The surface that this binder covered was a mostly helical patch on an HTH araC/xylS-type domain-containing protein from Flavobacteriia. Leucine and isoleucine side chains lay there among serines, histidines and basic residues.

Target sequence: MAHLVTAMEVPQHHISYCLSHYINKSLHQLKLESRMQWAAAALLDPKFNANTIDPIGNMAGYQSKSAFYKAFKEHHGITPQEYQQNNK

The starting design was a minibinder of 69 residues in three helices: SKSLLELVKEFVAALREAEPDEGEPEHRAEVIAALEKIIDRMEREGVSPELEAEVDRLFKAWIFGSPVN

Backbone model:
Amino acid sequence: MAHLVTAMEVPQHHISYCLSHYINKSLHQLKLESRMQWAAAALLDPKFNANTIDPIGNMAGYQSKSAFYKAFKEHHGITPQEYQQNNK
Amino acid sequence: SKSLLELVKEFVAALREAEPDEGEPEHRAEVIAALEKIIDRMEREGVSPELEAEVDRLFKAWIFGSPVN
Repeated sequence: MAHLVTAMEVPQHHISYCLSHYINKSLHQLKLESRMQWAAAALLDPKFNANTIDPIGNMAGYQSKSAFYKAFKEHHGITPQEYQQNNK
Repeated sequence: SKSLLELVKEFVAALREAEPDEGEPEHRAEVIAALEKIIDRMEREGVSPELEAEVDRLFKAWIFGSPVN
């Protein structure tokens, strides 16, 4: 249980690590990077089926599909759909 | 290296001084208030796994915009 929760959260990031390494960046950037890392891991997690991209965006904190897709593409270079297809 | 208590205090300070973000002021205030209660407990009782888990939960509530409770 704890390992699955950790795998679905910001990977490789413990709260102490996140605060000590990201607090010098803006809080906006910390939030953005945390959301984008979580979303990428969620897109590839077998617990989520291929039709869960829009729900993953909502769980990452985005109220609109377009906002999620734009942020994801800016951060990862490709859309969430392309990311999922390229890594499955 | 900084203790978790020191890091949480710095995070709360940063949240209070952050530029206004669209759509979040009440939620941010709730996160701050909850974290301040956790800081008070850490100062009285020391850091414990229970309090670490609460900090982690509240940090994620802030990240993802989810309910504080």

On the binder's first helix, Leu7, Phe11, Ala14 and Leu15 covered the target from Ser16 to Leu27. On its third, Phe59, Trp62, Ile63 and Phe64 met the target mainly between Leu27 and Trp38. All structures and binding outcomes described here were computed, not measured. Each variant was made from the best design so far, the incumbent, and compared with it; substitutions were always in the binder.

The first variant changed Trp62 to Lys and Phe64 to Tyr. The tryptophan had rested on target Leu27, Leu30 and Lys31, the phenylalanine on target Arg35, Trp38 and Ala60. The result was a far poorer predicted binder, with no reliable placement on the target. A positive charge probably suited neither the leucines nor the neighbouring lysine, though the tyrosine may have contributed.

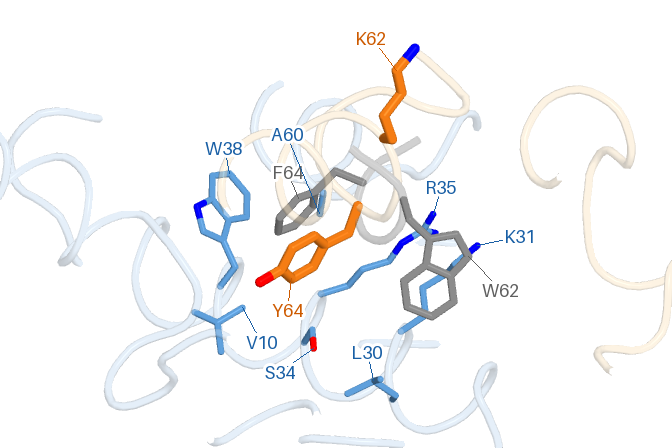
Trp62 to Lys and Phe64 to Tyr near target Leu30, Lys31 and Trp38, with old side chains gray, new ones orange and target residues blue. Each close-up shows one of several predicted models, with close polar atoms joined by dashes; only those that persist from model to model count as bonds in the text.

Leu15 to Val was paired with Glu24 to Gln. Leu15 had touched target Leu27, while Glu24, in a loop, had no steady partner. This too was a much poorer predicted binder, and its position was uncertain. Valine is shorter than leucine and less comfortable in a helix, so it may have covered the target leucine less well.

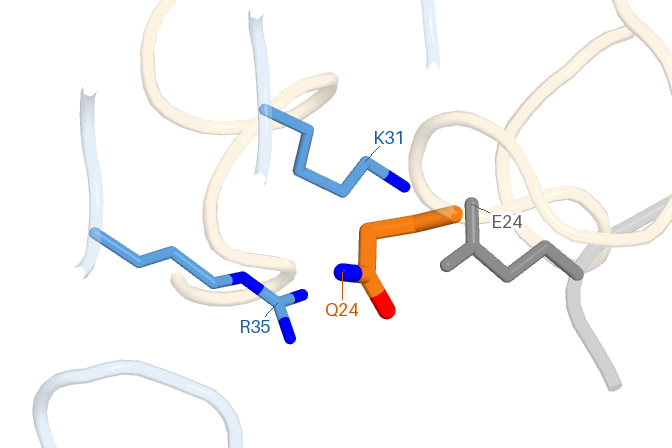
Glu24 to Gln, with target Lys31 and Arg35.

Glu10 to Leu, Phe11 to Pro and Glu24 to Ser came together. Glu10 had grazed target Ile23, and Phe11 had lain across target Leu19 and Leu27. A far poorer predicted binder resulted, without a dependable pose. Proline removed the aromatic ring and probably distorted the first helix as well.

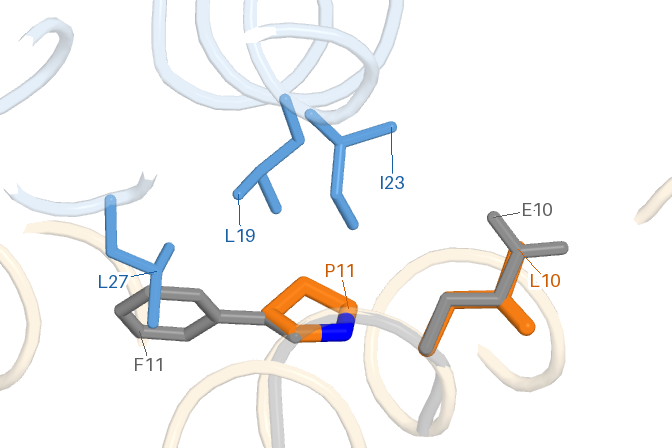
Phe11 to Pro and Glu10 to Leu, with target Leu19, Ile23 and Leu27.

Another variant combined Phe11 to His, Glu24 to Lys and Ile63 to Phe. Ile63 had sat against target Lys31 and Ser34, its backbone hydrogen-bonded to target Arg35. The variant was a far poorer predicted binder and could not be placed with confidence. Histidine may have been too polar for the leucines beneath position 11, or phenylalanine too bulky at 63.

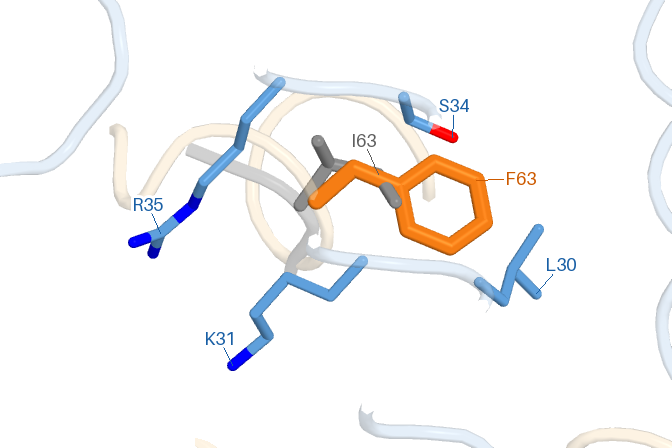
Ile63 to Phe, with target Lys31, Ser34 and Arg35.

Glu10 to Arg, Phe11 to Tyr and Glu24 to Pro revisited the face over target Leu19, Ile23 and Leu27. Again the design was a much poorer predicted binder with no settled pose. Burying a hydroxyl among leucines could have been costly. However, every variant altering Phe11 so far had also altered Glu24, so a role for the loop could not be excluded.

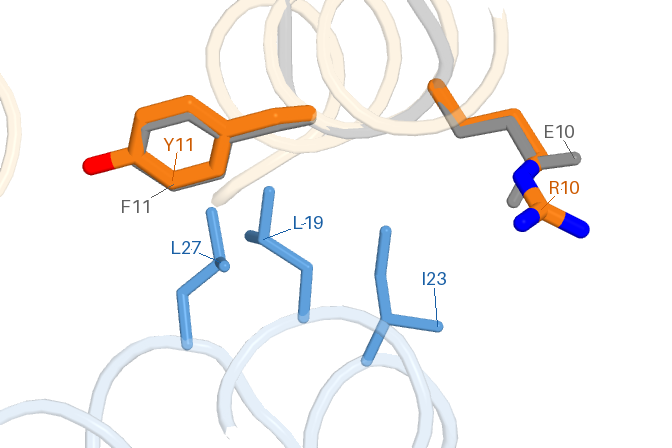
Phe11 to Tyr and Glu10 to Arg, with target Leu19, Ile23 and Leu27.

Leu4 to Lys and Ala14 to Val replaced a residue that brushed target Ser16 and one that rested on target Leu27. The pair gave a poorer predicted binder. Lys4 held no steady contact, while Val14 reached target Tyr22 as well as Leu27. The binder shifted, gaining a salt bridge from its Asp21 to target Lys31 but parting Leu7 from target Ser20 and Phe11 from target Leu27. Extra bulk at 14 may have displaced more useful packing.

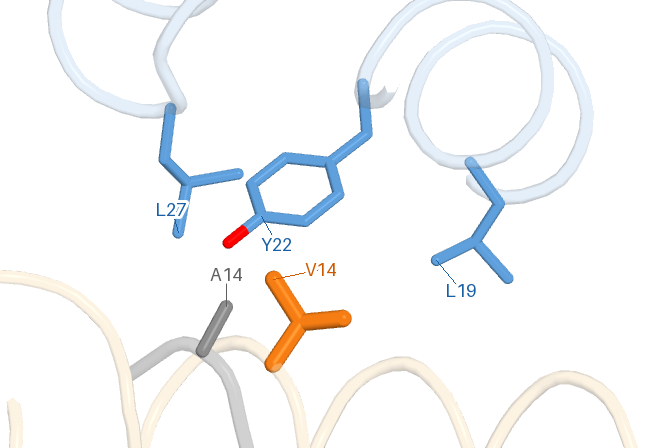
Ala14 to Val, with target Leu19, Tyr22 and Leu27.

Leu7 to Val, Ala14 to Trp and Trp62 to Phe followed. Leu7 had covered target Ser16, Leu19 and Ser20, and the other two had shared target Leu27. This was also a poorer predicted binder. In a shifted pose, Trp14 lay on target Ile23, Leu27 and Leu30 and hydrogen-bonded to the backbone of that isoleucine, while Val7 met target Ile15 and Ser16. Yet Phe11 lost target Leu27, and neither Phe59 nor Phe62 reached target Leu30. The large new ring seemed to gain contacts at its neighbours' expense.

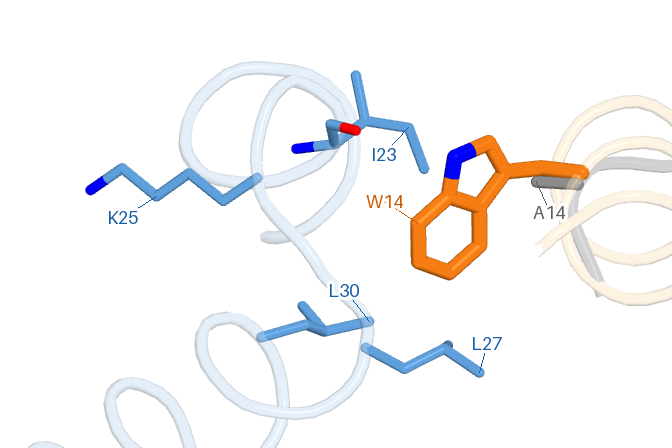
Ala14 to Trp, with target Ile23, Leu27 and Leu30.

Leu7 to Thr and Leu15 to Asp altered the leucines over target Leu19 and Leu27, respectively. They produced a far poorer predicted binder, for which no trustworthy complex emerged. Polar groups, especially a carboxylate, would be expected to pay heavily for leaving water to meet hydrocarbon.

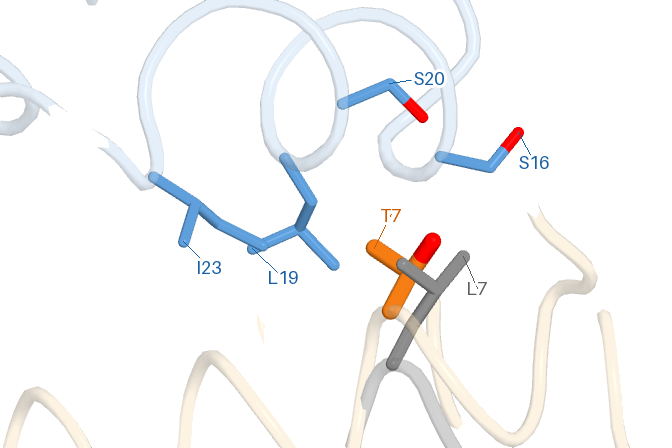
Leu7 to Thr, with target Ser16, Leu19 and Ser20.

On the third helix, Phe59 to Tyr accompanied Ile63 to Val. Phe59 had touched target Ile15, Leu19 and Leu30, and Ile63 target Lys31 and Ser34. The variant was a better predicted binder and became the incumbent, carrying both substitutions forward. Tyr59 kept the ring's contacts and added a hydrogen bond to target Ser34. Val63 gave up target Lys31 but retained the serine contact and its backbone bond to target Arg35. The smaller valine may have left room for the hydroxyl, though neither change was tested alone.

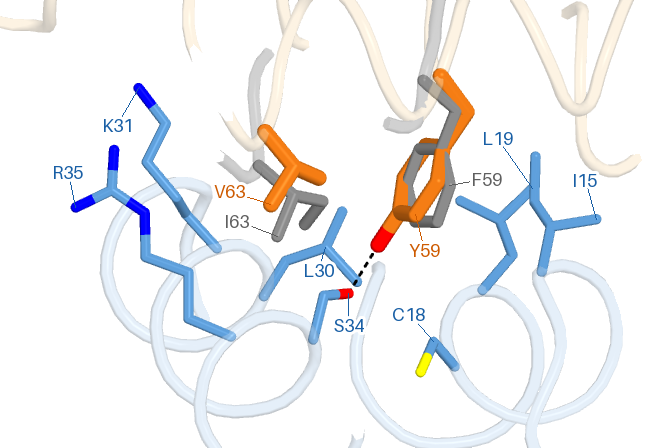
Phe59 to Tyr and Ile63 to Val, with target Ile15, Leu30, Ser34 and Arg35.

Ala18 to Leu was combined with Glu52 to Tyr. Ala18, in a loop, had only skimmed target Leu27, and Glu52, on the third helix, had no lasting contact. The outcome was a far poorer predicted binder of uncertain placement. Leucine may have crowded the packing around target Leu27, but the contacts could not settle the cause.

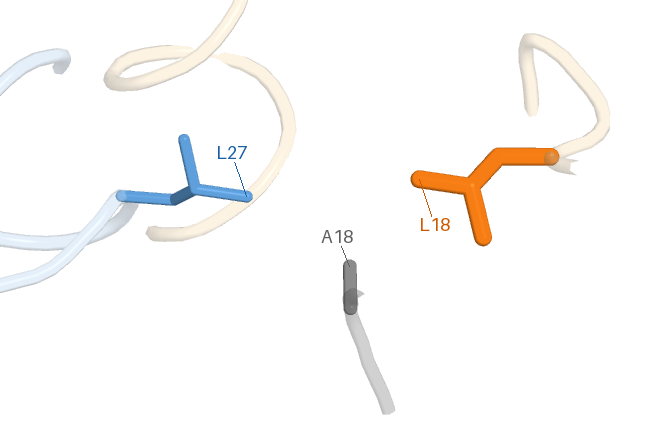
Ala18 to Leu, with target Leu27.

Trp62 to Glu and Val63 to Asp changed the pair that spanned target Leu27 to Arg35. This made a much poorer predicted binder, lacking a reliable pose. Although target Lys31 and Arg35 offered positive charge, the acids apparently could not make up for the lost nonpolar surface.

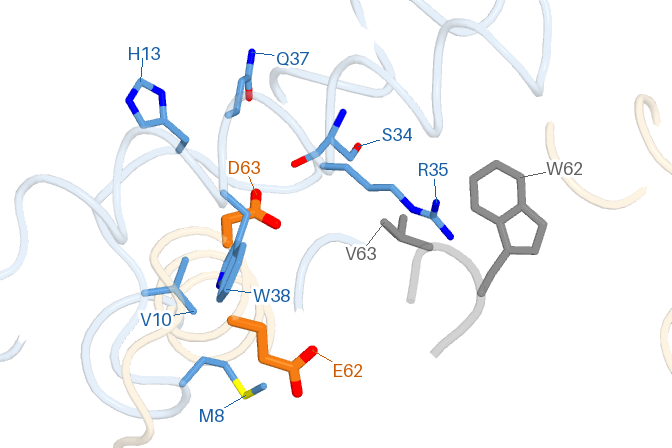
Trp62 to Glu and Val63 to Asp, with target Ser34, Arg35 and Trp38.

Lys60 to Leu came with the reversal of Val63 to Ile. Lys60 had lightly touched target Met8, and Val63 had engaged target Ser34 and Arg35. The design was a poorer predicted binder than the incumbent. Leu60 merely grazed target Met8 and Val10, while Ile63 regained target Lys31 but lost the backbone hydrogen bond. Valine perhaps fitted better beside Tyr59, although removing the lysine could also have mattered.

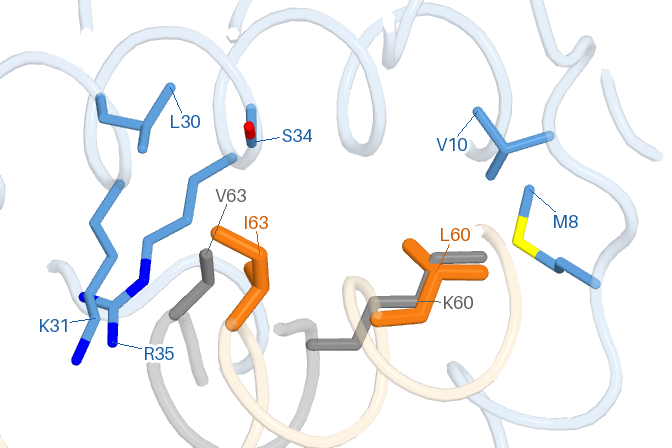
Val63 to Ile and Lys60 to Leu, with target Met8, Val10, Lys31 and Ser34.

Glu30 to Gln and Ile38 to Val altered second-helix residues that had no steady contact with the target. The variant was about as good a predicted binder as the incumbent, which stayed. Neither new side chain engaged the target, probably explaining the indifference, and added contacts from Lys60 to target Val10 and Phe64 to target Val5 brought no evident benefit.

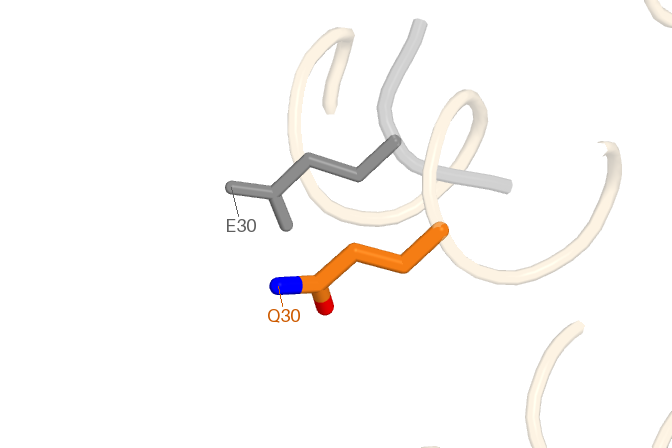
Glu30 to Gln, with no target residue near enough to draw.

Pro49 to Asn, Glu52 to Tyr and Val55 to Leu changed the early part of the third helix, where only Val55 of the three had reached the target, faintly, at its Ile15. This was a far better predicted binder, and all three substitutions passed into the new incumbent. Tyr52 lay against target Ile15 and Ser16 and hydrogen-bonded to the serine, Leu55 settled on the same isoleucine, and Asn49 stayed clear. Asp56 now met target His14 and bonded to the backbone of target Ile15, and Leu4 closed on target Ser16, although Tyr59 lost target Leu19. Enclosing the isoleucine with nonpolar groups and flanking hydrogen bonds probably drove the gain. Since Tyr52 was accommodated here, suspicion for its earlier failure fell on Leu18.

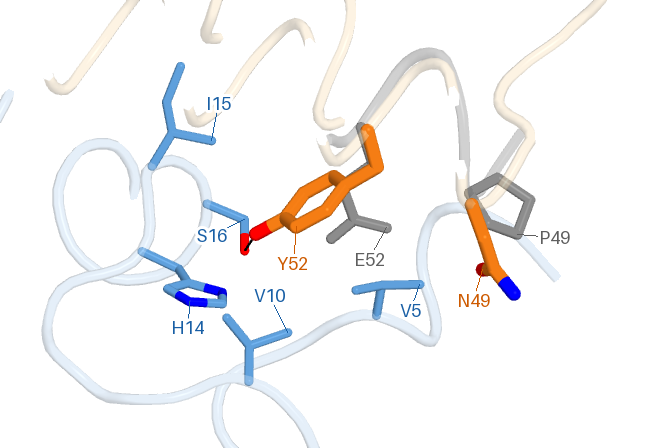
Glu52 to Tyr and Pro49 to Asn, with target His14, Ile15 and Ser16.

Leu55 to Arg, Lys60 to Ala and Phe64 to Arg were tried next. Leu55 had covered target Ile15, Lys60 had by now formed hydrogen bonds with target His13, and Phe64 had nestled against target Arg35, Trp38, Met59 and Ala60. A far poorer predicted binder followed, with no convincing pose. Charges at two largely nonpolar sites were a likely cause, perhaps compounded by the missing lysine.

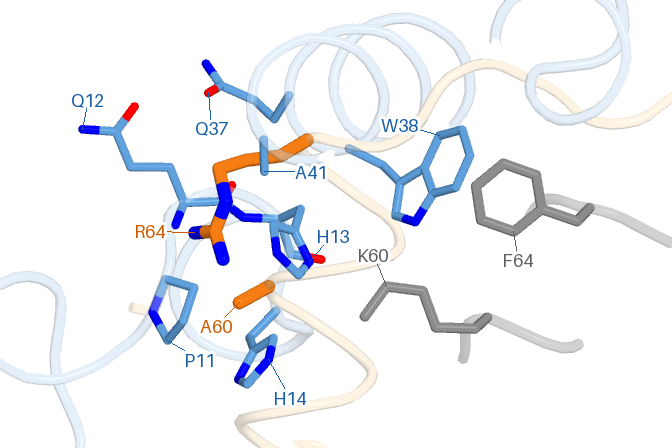
Phe64 to Arg and Lys60 to Ala, with target His13, Gln37 and Trp38.

Ala14 to Gly, Tyr52 to Glu and Asp56 to Ala replaced a contact with target Leu27 and the hydrogen-bond partners of target Ser16 and Ile15. The variant proved a much poorer predicted binder. Gly14 and Ala56 made only glancing contacts, Glu52 turned to target Gln12, and Lys60 lost its bond to the backbone of target His13. The network around target Ile15 appeared important, though glycine may also have weakened the first helix.

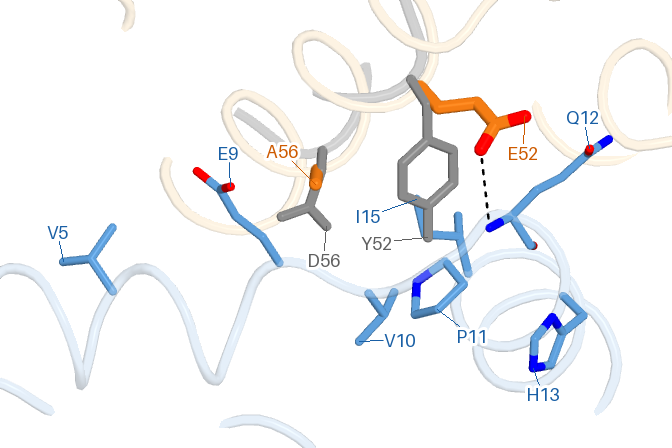
Tyr52 to Glu and Asp56 to Ala, with target Val10, Gln12, His13 and Ile15.

Leu15 to Gln and Asp56 to Glu changed one residue on target Leu27 and another on target His14 and Ile15. Together they gave a poorer predicted binder. Gln15 still touched the leucine, and Glu56 bonded to the backbone of both target His14 and Ile15. However, Tyr52 no longer packed against target Ser16, and Lys60 lost its bond to the target backbone. The longer acid may have disturbed its neighbours, and glutamine offered a more polar cover for leucine.

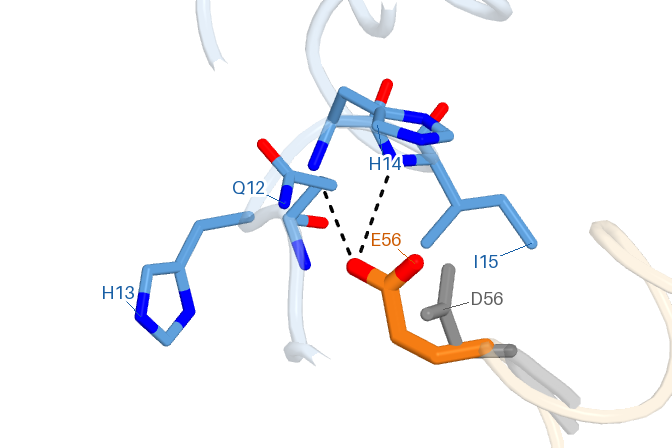
Asp56 to Glu, with target His13, His14 and Ile15.

Glu22 to Trp was paired with Leu55 to Tyr. From its loop, Glu22 had touched target Leu27 and formed a salt bridge with target Lys31, while Leu55 had sat on target Ile15. The result was a far poorer predicted binder whose position was unresolved. Tryptophan could not keep the salt bridge, and either ring may have been too large.

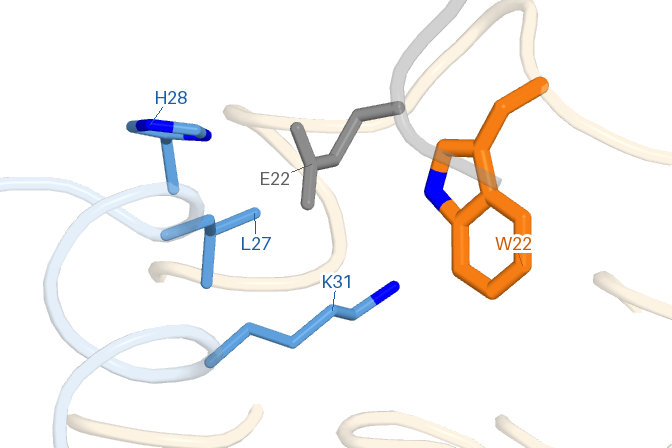
Glu22 to Trp, with target Leu27, His28 and Lys31.

Phe11 to Arg, Leu15 to Ile and Leu55 to Phe made up another variant. Phe11 had by then spanned target Leu19, Ile23, Leu27 and Leu30, with Leu15 on target Leu27 and Leu55 on target Ile15. It was a far poorer predicted binder, with no credible docking. Arginine amid those nonpolar residues was the likeliest cause, although the other changes of shape could have added to it.

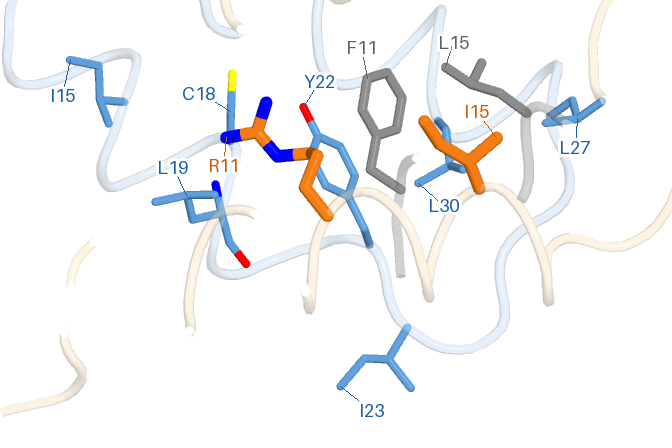
Phe11 to Arg and Leu15 to Ile, with target Leu19, Ile23, Leu27 and Leu30.

The best design overall carried Pro49 to Asn, Glu52 to Tyr, Val55 to Leu, Phe59 to Tyr and Ile63 to Val. It was a far better predicted binder than the start, with a confidently modelled interface.

Final sequence: SKSLLELVKEFVAALREAEPDEGEPEHRAEVIAALEKIIDRMEREGVSNELYAELDRLYKAWVFGSPVN

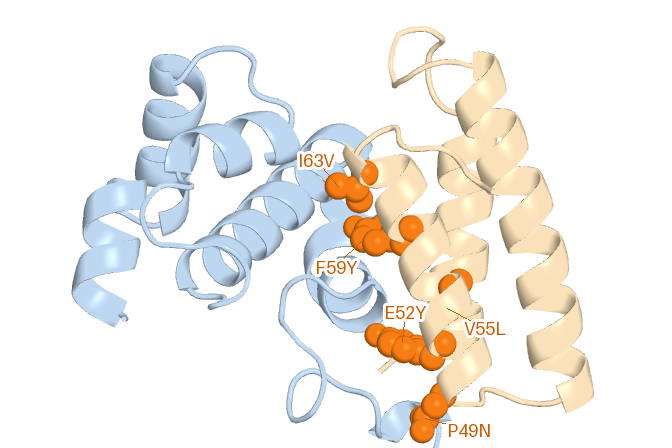
The final complex, with the target pale blue, the binder pale orange and side chains that differ from the start as orange spheres.

The predictions favored a nonpolar core over target Leu19, Ile23, Leu27 and Leu30, supplied by binder Leu7, Phe11, Leu15 and Trp62, with small alanines at 14 and 18 and with Phe64 against target Trp38. They also favored enclosing target Ile15 with Tyr52, Leu55 and Tyr59. Polar groups seemed most useful where they had specific partners: the two tyrosines with target Ser16 and Ser34, Asp56 with the backbone of target Ile15, Lys60 with target His13, Glu22 with target Lys31, and the backbone of a compact Val63 with target Arg35. The predictions disfavored charged or polar replacements in the core, proline at 11, and added bulk at 14, 18 or 63 or beyond leucine at 55. Because substitutions always came in groups, these preferences remained inferences about individual positions.